# Side-chain substitutions in an antibody Fv modelled against a thioredoxin family protein

The target was a thioredoxin family protein from a Betaproteobacteria bacterium.

Target sequence: MSADSRAPLSHVASAAELDALIAAPRPLLLTFTGPKCIICRQLAPMLNVVVQEHGDALASAKVDAEALTDLSERYEIRSLPTTMIIRDGKVADRITGFATAGKLREWIAQHAFS

Starting Fv, numbered sequentially along each chain: VH: EVQLVQSGPELKKPGASVKVSCKASGYGALVLPTNWVRQAPGQGLEWMGWIWMSTGRPTYADDFKGRFVFSLDTSVSTAYLQISSLKAEDTAVYYCERIVDIDNWGQGTLVTVSS VL: DIQVTQSPSSLSASVGDRVTITCITSTDTTTNINWYQQKPGKVPKLLISGASALQPGVPSRFSGSGSGTDFTLTISSLQPEDVATYYCLQGYSKPSTFGQGTKVEIK

Computed backbone of the complex, before any changes:
Amino acid sequence: MSADSRAPLSHVASAAELDALIAAPRPLLLTFTGPKCIICRQLAPMLNVVVQEHGDALASAKVDAEALTDLSERYEIRSLPTTMIIRDGKVADRITGFATAGKLREWIAQHAFS
Amino acid sequence: EVQLVQSGPELKKPGASVKVSCKASGYGALVLPTNWVRQAPGQGLEWMGWIWMSTGRPTYADDFKGRFVFSLDTSVSTAYLQISSLKAEDTAVYYCERIVDIDNWGQGTLVTVSS
Amino acid sequence: DIQVTQSPSSLSASVGDRVTITCITSTDTTTNINWYQQKPGKVPKLLISGASALQPGVPSRFSGSGSGTDFTLTISSLQPEDVATYYCLQGYSKPSTFGQGTKVEIK
């Protein structure tokens, strides 16, 4: 076990699937992306590193902002990528653009687990 | 790539109306919001609000609730800013803007309101 | 509404100088600050999103930092093509708010 710890974040297929992730008792790292978003491609490996480091303590998912426009409007997604921590059913914080794994690690510690 | 092309300059009298268009092309043009930004002559940038291209739902900054109306026509991928009951203080360049994979601004539309 | 104050309102520097522009918000905006450049007679251009993320094609001499209420745009080595007015924009809460701008000139 397990090359699967290196898998990219899974796409949310529907608002209902996202609602289920939010309802779970652990924090959620959620990122809004698009298929032609250059910065999203640069951010993806950084997210993969920090998600792997947190294991089952941190849920993770991504949303195709163009496929799920109702979610993009719900969370007021103005640009891509937008990454957020959802904790206790609420957006604890969000960031836009690129961030290194180091910055993400600090940010997650501050908003998901403290 | 998103390309934003705005309608040409307008010269109007106080009390008239104007409708500025912002035609978008390229990937992602129909999803993320189109922002509207005003710049009066010699002044800074002022965020007016946005409209969601997927639903046509607008959001306005407080100073722009009233005479300013955002709308869209999805059949031609075009967002509109309509200003009614024009005042001299509405004289400005009006920009549309979107951020998809890169930031894109329209070229700006000068609206001049004078008697 | 969140108030955004830039400083200085203008500055004049030599080619090669390090230039620093600050943006102070009236309440905590986390990292939801964008920096825009507007060259004379041109449309604005996004340089930095999320306080520190450089947009594609932006020269590496531009950098952004800060979190909360205090933000900085730095040009490590000013070039003639950097003559412009620079704006920060908070996107944390509606309405989004631009700073008043900082005009950068070459002396």

All structures and changes in binding described here were computational predictions, and none was tested by experiment.

## 1. CDR-H3 and CDR-L3

VH D101->E + VL K94->D reduced predicted binding relative to the starting design. VH D101 had rested against target C37, and VL K94 had formed a salt bridge with target E76. The candidate could not be placed reliably, but putting an acid opposite E76 plausibly turned attraction into repulsion.

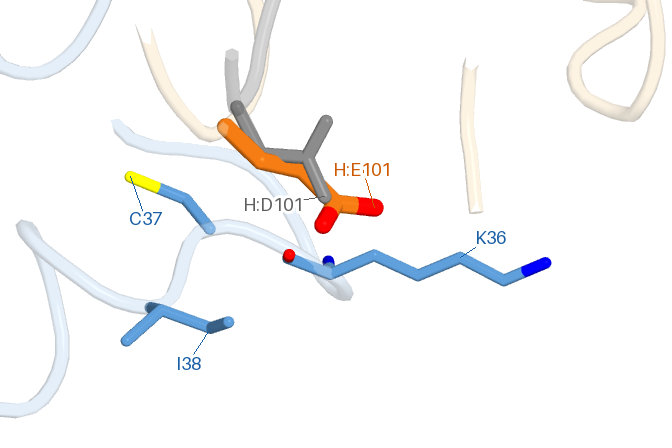
VH D101->E near target K36, C37 and I38, with the old side chain gray, the new one orange and target residues blue. Dashes in these pictures mark polar contacts in a single prediction; the discussion ignores those that don't recur across predictions.

## 2. CDR-H1, CDR-H3, CDR-L1 and VL framework

Predicted binding was also weaker with VH P33->Y + VH V100->L + VL N32->H + VL S49->R. VH P33 had packed against target R78, while the other positions only grazed the target. Every replacement was larger, so crowding was possible, although no dependable model of the complex emerged to show it.

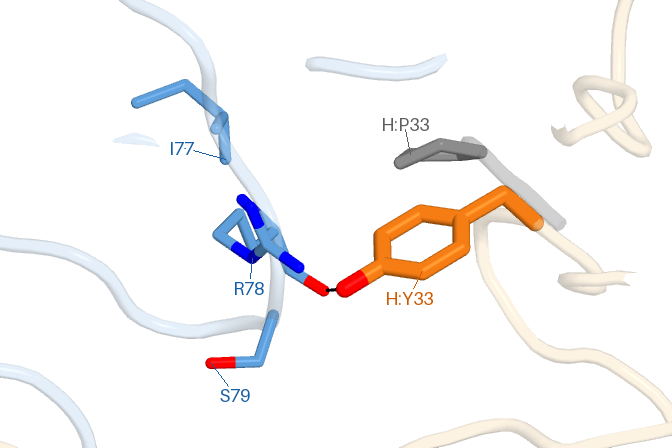
VH P33->Y beside target I77, R78 and S79.

## 3. CDR-H1, CDR-H3, CDR-L1 and CDR-L3

VH G28->K + VH D101->K + VL T31->F + VL S96->K was expected to reduce affinity. Of the original residues, only VH D101 had made substantial contact, with target C37. The new binding geometry was uncertain, leaving the cause unresolved, and the starting design was retained.

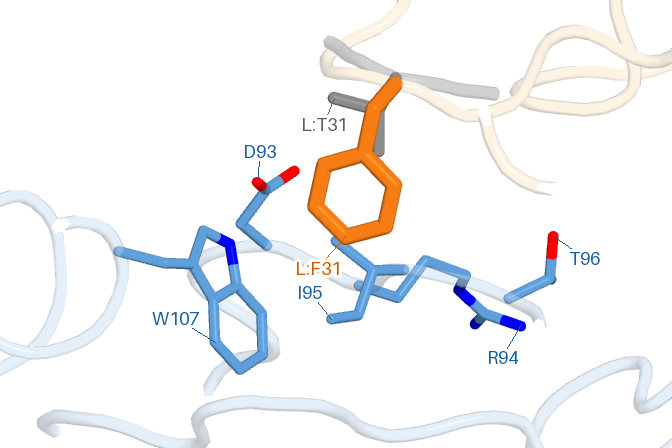
VL T31->F, overlaid on the earlier design's pose, near target D93, R94, I95, T96 and W107.

## 4. CDR-H2, CDR-L2 and CDR-L3

VH W52->F + VH S54->K + VL A53->T + VL G91->E improved predicted binding, and this candidate became the best design so far. VL T53 kept alanine's contact with target F98, reached target I39 and hydrogen-bonded to the F98 backbone. Threonine, offering both a methyl and a hydroxyl group, appeared well suited to this hydrophobic patch with exposed backbone.

VH F52 retained only E73 from tryptophan's footprint on target S72, E73, E76 and I77, but VH W50 now met E76. VH K54, like serine, brushed target T69, and VL E91 came just within reach of target R78, S79 and T96. No substitution could be credited alone.

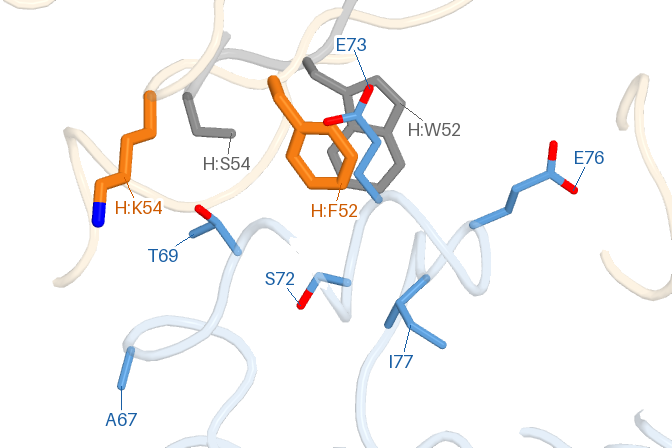
VH W52->F + VH S54->K near target T69, S72, E73, E76 and I77.

## 5. CDR-H2 and CDR-H3

With VH F52->W + VH I99->D, predicted binding was much weaker. VH F52 had contacted target E73, and VH I99 had lain against target R78 and S79. No reliable complex was obtained. Since the starting design had accommodated tryptophan, the likelier cause was exchanging isoleucine's packing surface for a carboxylate that is costly to bury.

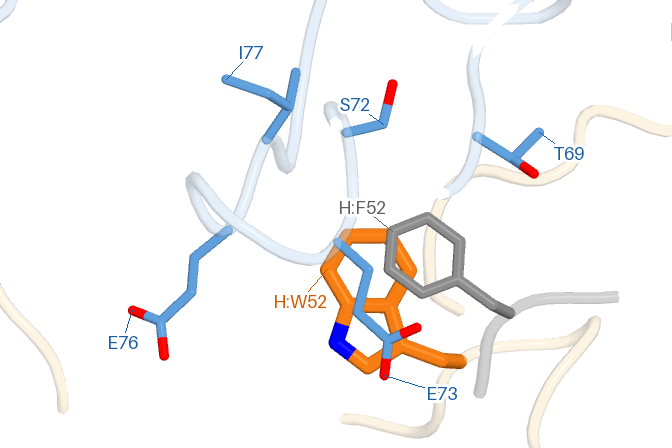
VH F52->W facing target S72, E73, E76 and I77.

## 6. CDR-H3 and CDR-L3

VH V100->I + VL S96->R left predicted binding essentially unchanged and was not kept. Isoleucine, like valine, only skimmed target L80. VL S96 had lacked a stable contact, and arginine brought a positive charge close to target R78, with no evident net penalty.

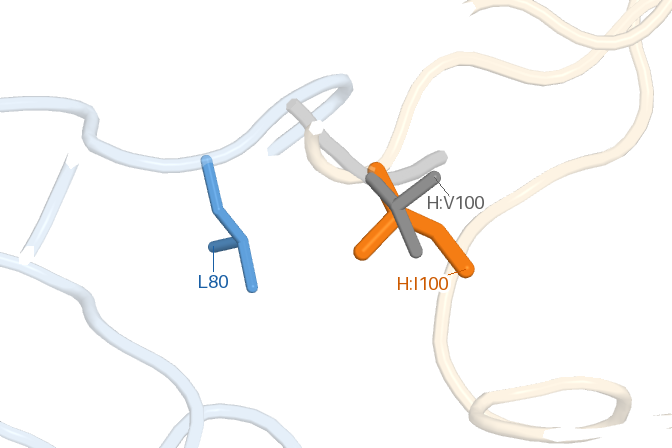
VH V100->I next to target L80.

## 7. CDR-L2 and CDR-L3

Predicted binding was reduced by VL T53->R + VL E91->D. Arginine kept contact with target F98 and hydrogen-bonded to target Q42, but gave up threonine's I39 packing and F98 backbone bond. These losses may have outweighed the new salt bridge between VL D91 and target R78.

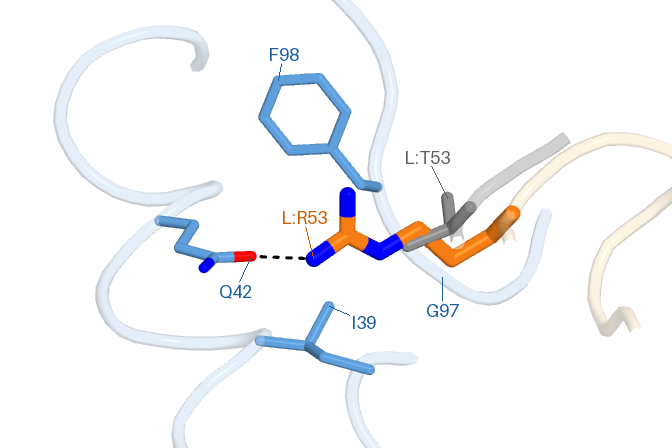
VL T53->R among target I39, Q42, G97 and F98.

## 8. CDR-L2

VL G50->L + VL P56->R was expected to reduce affinity sharply. VL G50 had lightly touched target T96, and VL P56 had no persistent partner. Those sparse contacts did not explain the loss, and the candidate had no trustworthy pose. Replacing glycine and proline may have altered the loop's shape.

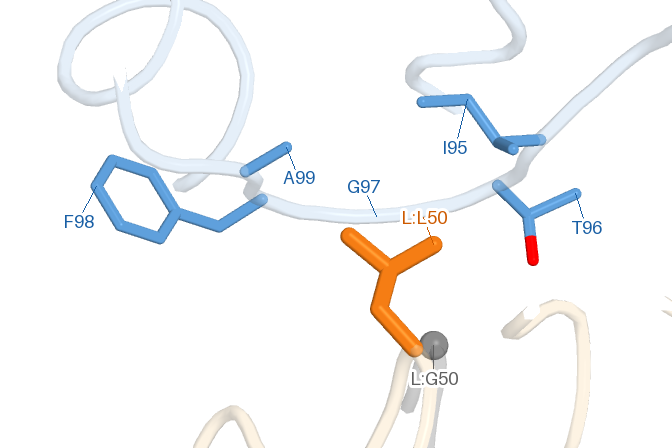
VL G50->L, superimposed on the earlier design's pose, beside target I95 through A99.

## 9. CDR-H2 and CDR-L1

VH F52->A + VL T30->D greatly weakened predicted binding. Alanine removed the ring that had met target E73, while aspartate replaced a hydrogen-bond partner of target D93 with a like charge. Either could have been responsible, as the new contacts could not be modelled with confidence.

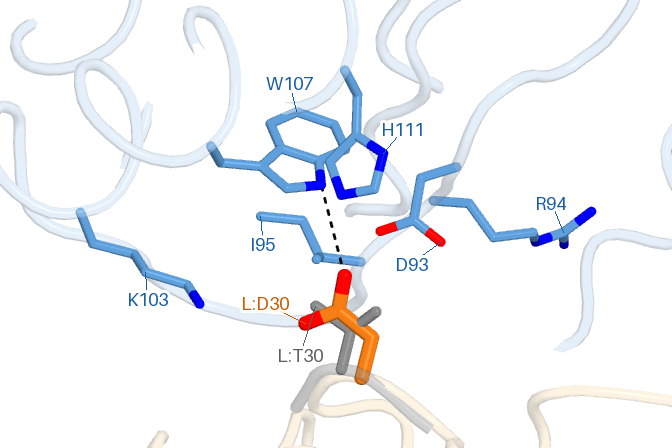
VL T30->D near target D93, R94, I95 and K103.

## 10. CDR-L3

Predicted binding was stronger with VL Y92->K + VL S93->D, and both substitutions were carried forward. VL Y92 had hydrogen-bonded to target D93 and leaned on target R94; lysine instead formed a salt bridge with that aspartate. VL position 93 made no lasting contact before or after, so the new charge pair was the simplest explanation, though it was not tested separately.

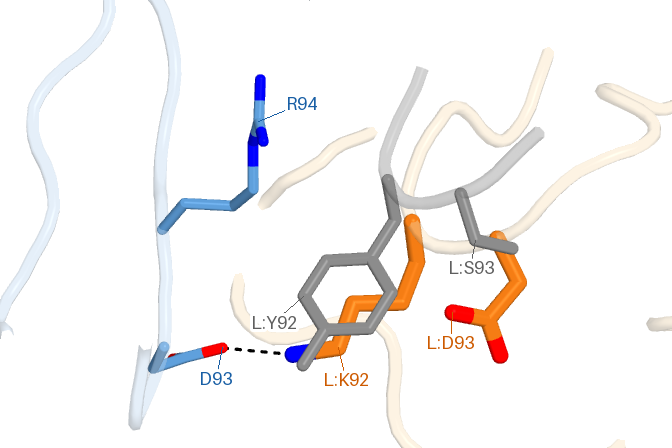
VL Y92->K + VL S93->D opposite target D93 and R94.

## 11. CDR-H1 and CDR-L2

Against the new best design so far, VH Y27->R + VL G50->A reduced predicted binding. VH Y27 had packed against target K36 and hydrogen-bonded to target E66. Arginine kept the packing but lost the bond and probably repelled K36. VL A50 reached target G97, while nearby VL T53 lost its bond to the target F98 backbone, another possible cost.

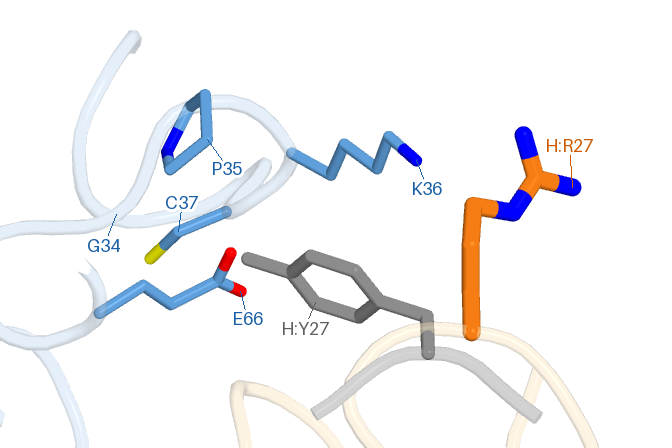
VH Y27->R near target P35, K36, C37 and E66.

## 12. CDR-L2 and CDR-L3

VL P56->Y + VL E91->D gave weaker predicted binding. By this stage VL P56 contacted target I38 and VL E91 formed a salt bridge with target R78, and the replacements preserved both interactions. VL T53, however, lost contact with target I39, which suggested an indirect effect.

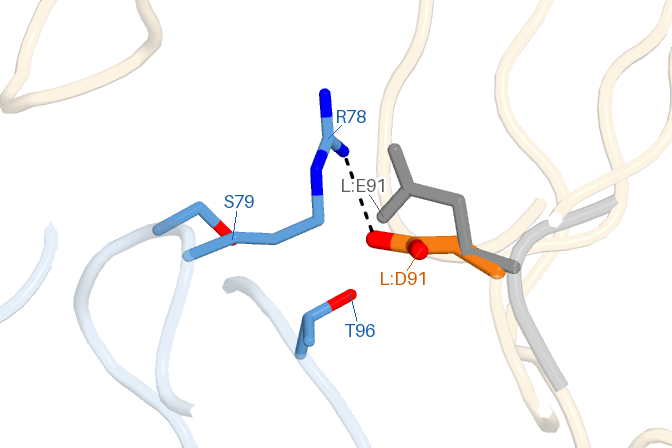
VL E91->D beside target R78, S79 and T96.

## 13. CDR-H2 and CDR-L2

Predicted binding was about the same after VH F52->L + VL G50->D, which was not adopted. Leucine held target E73 but released E76. VL D50 packed against target I95 and formed a salt bridge and a backbone hydrogen bond with target K103.

Elsewhere, VH P33 reached target I77, and VH K54 and T55 gained backbone hydrogen bonds with target E73. Losses apparently offset these gains: VH R57 no longer paired with E73, VL T30 left I95, and VL N32 lost its bond to the target T96 backbone.

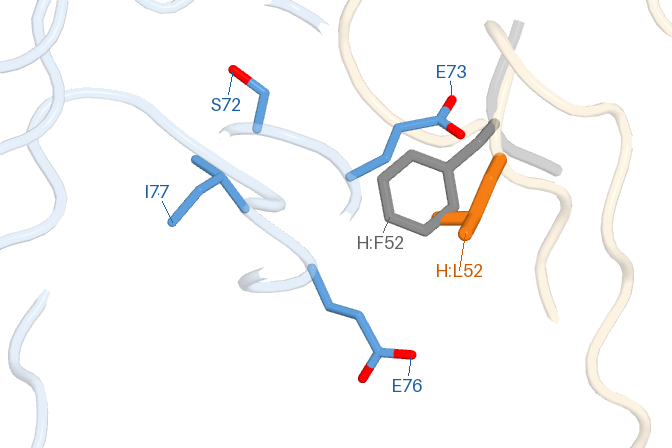
VH F52->L facing target S72, E73, E76 and I77.

## 14. CDR-H1 and CDR-L3

VH V31->T + VL S96->L was expected to enhance affinity greatly, and the candidate became the best design so far. Packing at VH position 31 shifted from target E66 to T69. VL L96 lay against target R78, which serine had scarcely reached, although VL N32 lost its bond to the target T96 backbone. Leucine may have supported the arginine's hydrocarbon stem while threonine suited a polar surface, but their contributions were not separated.

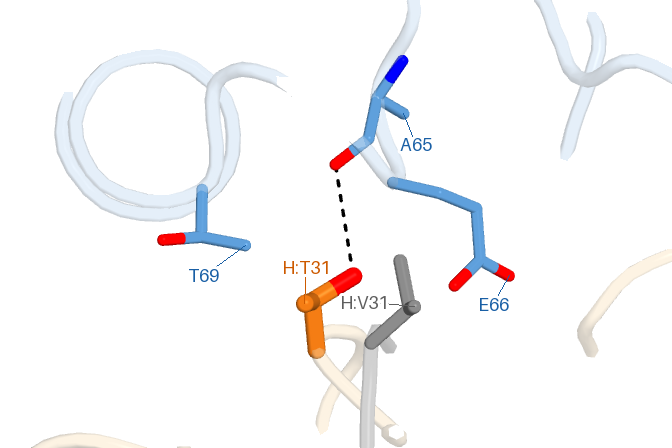
VH V31->T near target A65, E66 and T69.

## 15. CDR-H2 and CDR-H3

VH F52->I + VH D101->S reduced predicted binding. Isoleucine retained target E73 but lost E76, and serine retained target C37 but lost K36. Both smaller side chains thus covered less of the target, and removing a negative charge beside K36 may have added to the cost.

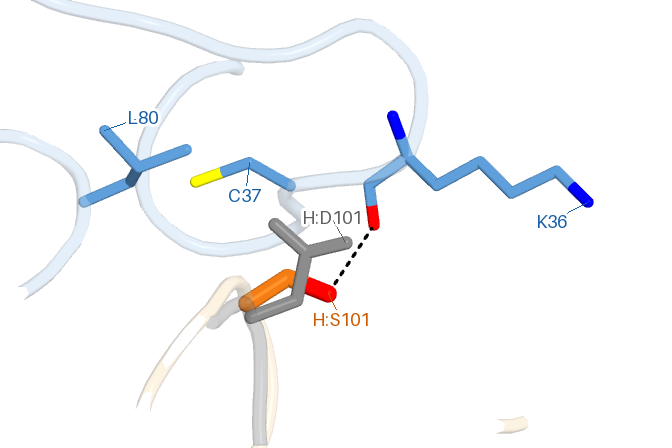
VH D101->S beside target K36, C37 and L80.

## 16. CDR-H1, CDR-H2, CDR-L2 and CDR-L3

Predicted binding was far weaker with VH T31->V + VH F52->Y + VL T53->A + VL E91->D. VL A53 merely grazed target F98, losing threonine's backbone bond and its packing with target I39 and G97. VL D91 made a backbone hydrogen bond with target R78 in place of glutamate's salt bridge and its bond to target T96. VH N35, VH E97 and VL Y36 also disengaged from R78, suggesting that a wider polar network had come apart.

Gains did not compensate: VH V31 added target E66, while VH Y52 and VH D101 bonded to the backbones of target I77 and I38, respectively.

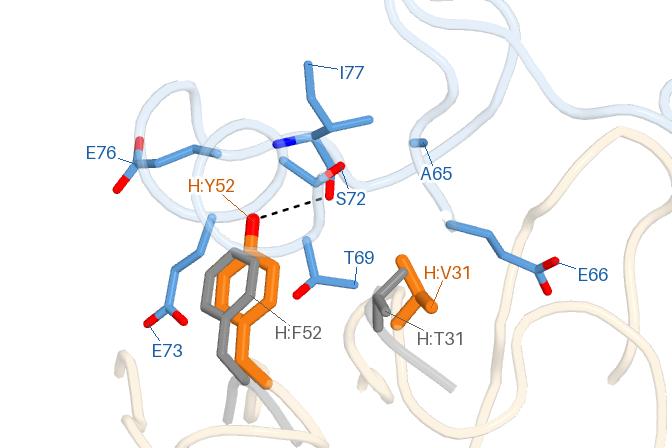
VH F52->Y + VH T31->V near target E66, T69, E73, E76 and I77.

## 17. CDR-H1 and CDR-H3

VH L32->Q + VH D101->Q left predicted binding roughly unchanged and was not retained. VH Q32 loosened leucine's hydrophobic contacts with target I77 and L80, and VH R57 lost its salt bridge with target E73. In apparent compensation, VH Q101 stayed against target K36 and hydrogen-bonded to the target C37 backbone and to target E66, which also gained a bond from VH Y27.

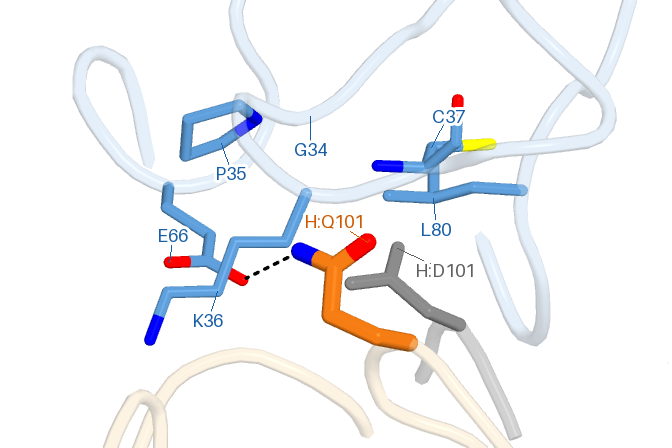
VH D101->Q among target K36, C37, E66 and L80.

## The final design and the target's preferences

Candidate 14 was the best overall, with much stronger predicted binding than the start and a confidently modelled interface. It carried VH V31->T + VH W52->F + VH S54->K + VL A53->T + VL G91->E + VL Y92->K + VL S93->D + VL S96->L.

Final sequence: VH: EVQLVQSGPELKKPGASVKVSCKASGYGALTLPTNWVRQAPGQGLEWMGWIFMKTGRPTYADDFKGRFVFSLDTSVSTAYLQISSLKAEDTAVYYCERIVDIDNWGQGTLVTVSS VL: DIQVTQSPSSLSASVGDRVTITCITSTDTTTNINWYQQKPGKVPKLLISGASTLQPGVPSRFSGSGSGTDFTLTISSLQPEDVATYYCLQEKDKPLTFGQGTKVEIK

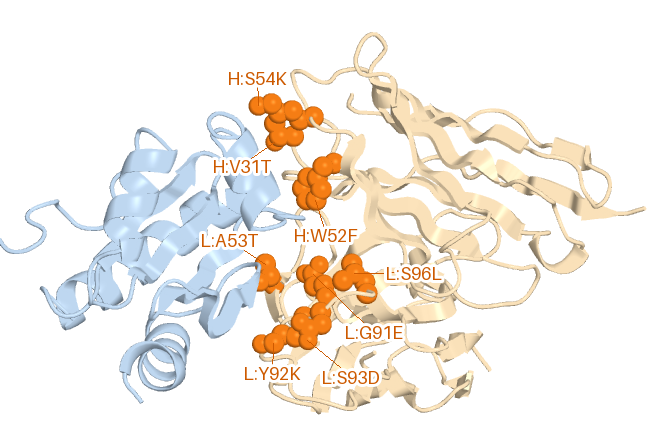
The final complex, with the target pale blue, the binder pale orange and side chains that differ from the start as orange spheres.

Because substitutions always came in groups, preferences at single positions remained inferences. The predictions favored enclosing target R78 with acids (VH E97, VL E91), hydrogen-bond partners (VH N35, VL Y36) and nonpolar surfaces (VH P33, VH W50, VL L96). They also favored positive side chains opposite the target's acids: VH R57 at E73, VL K94 at E76 and VL K92 at D93.

Threonine suited VL 53 at target I39 and F98, VL 30 at target D93, and VH 31 at target T69. Hydrophobic packing came from VH F52 at target E73 and E76, VH I99 at target S79, and VH L32 at target I77 and L80.

The predictions disfavored candidates that shortened VL E91, replaced VL T53, cut VH F52 back to alanine, made VH I99 acidic, or set like charges against target K36, E76 or D93.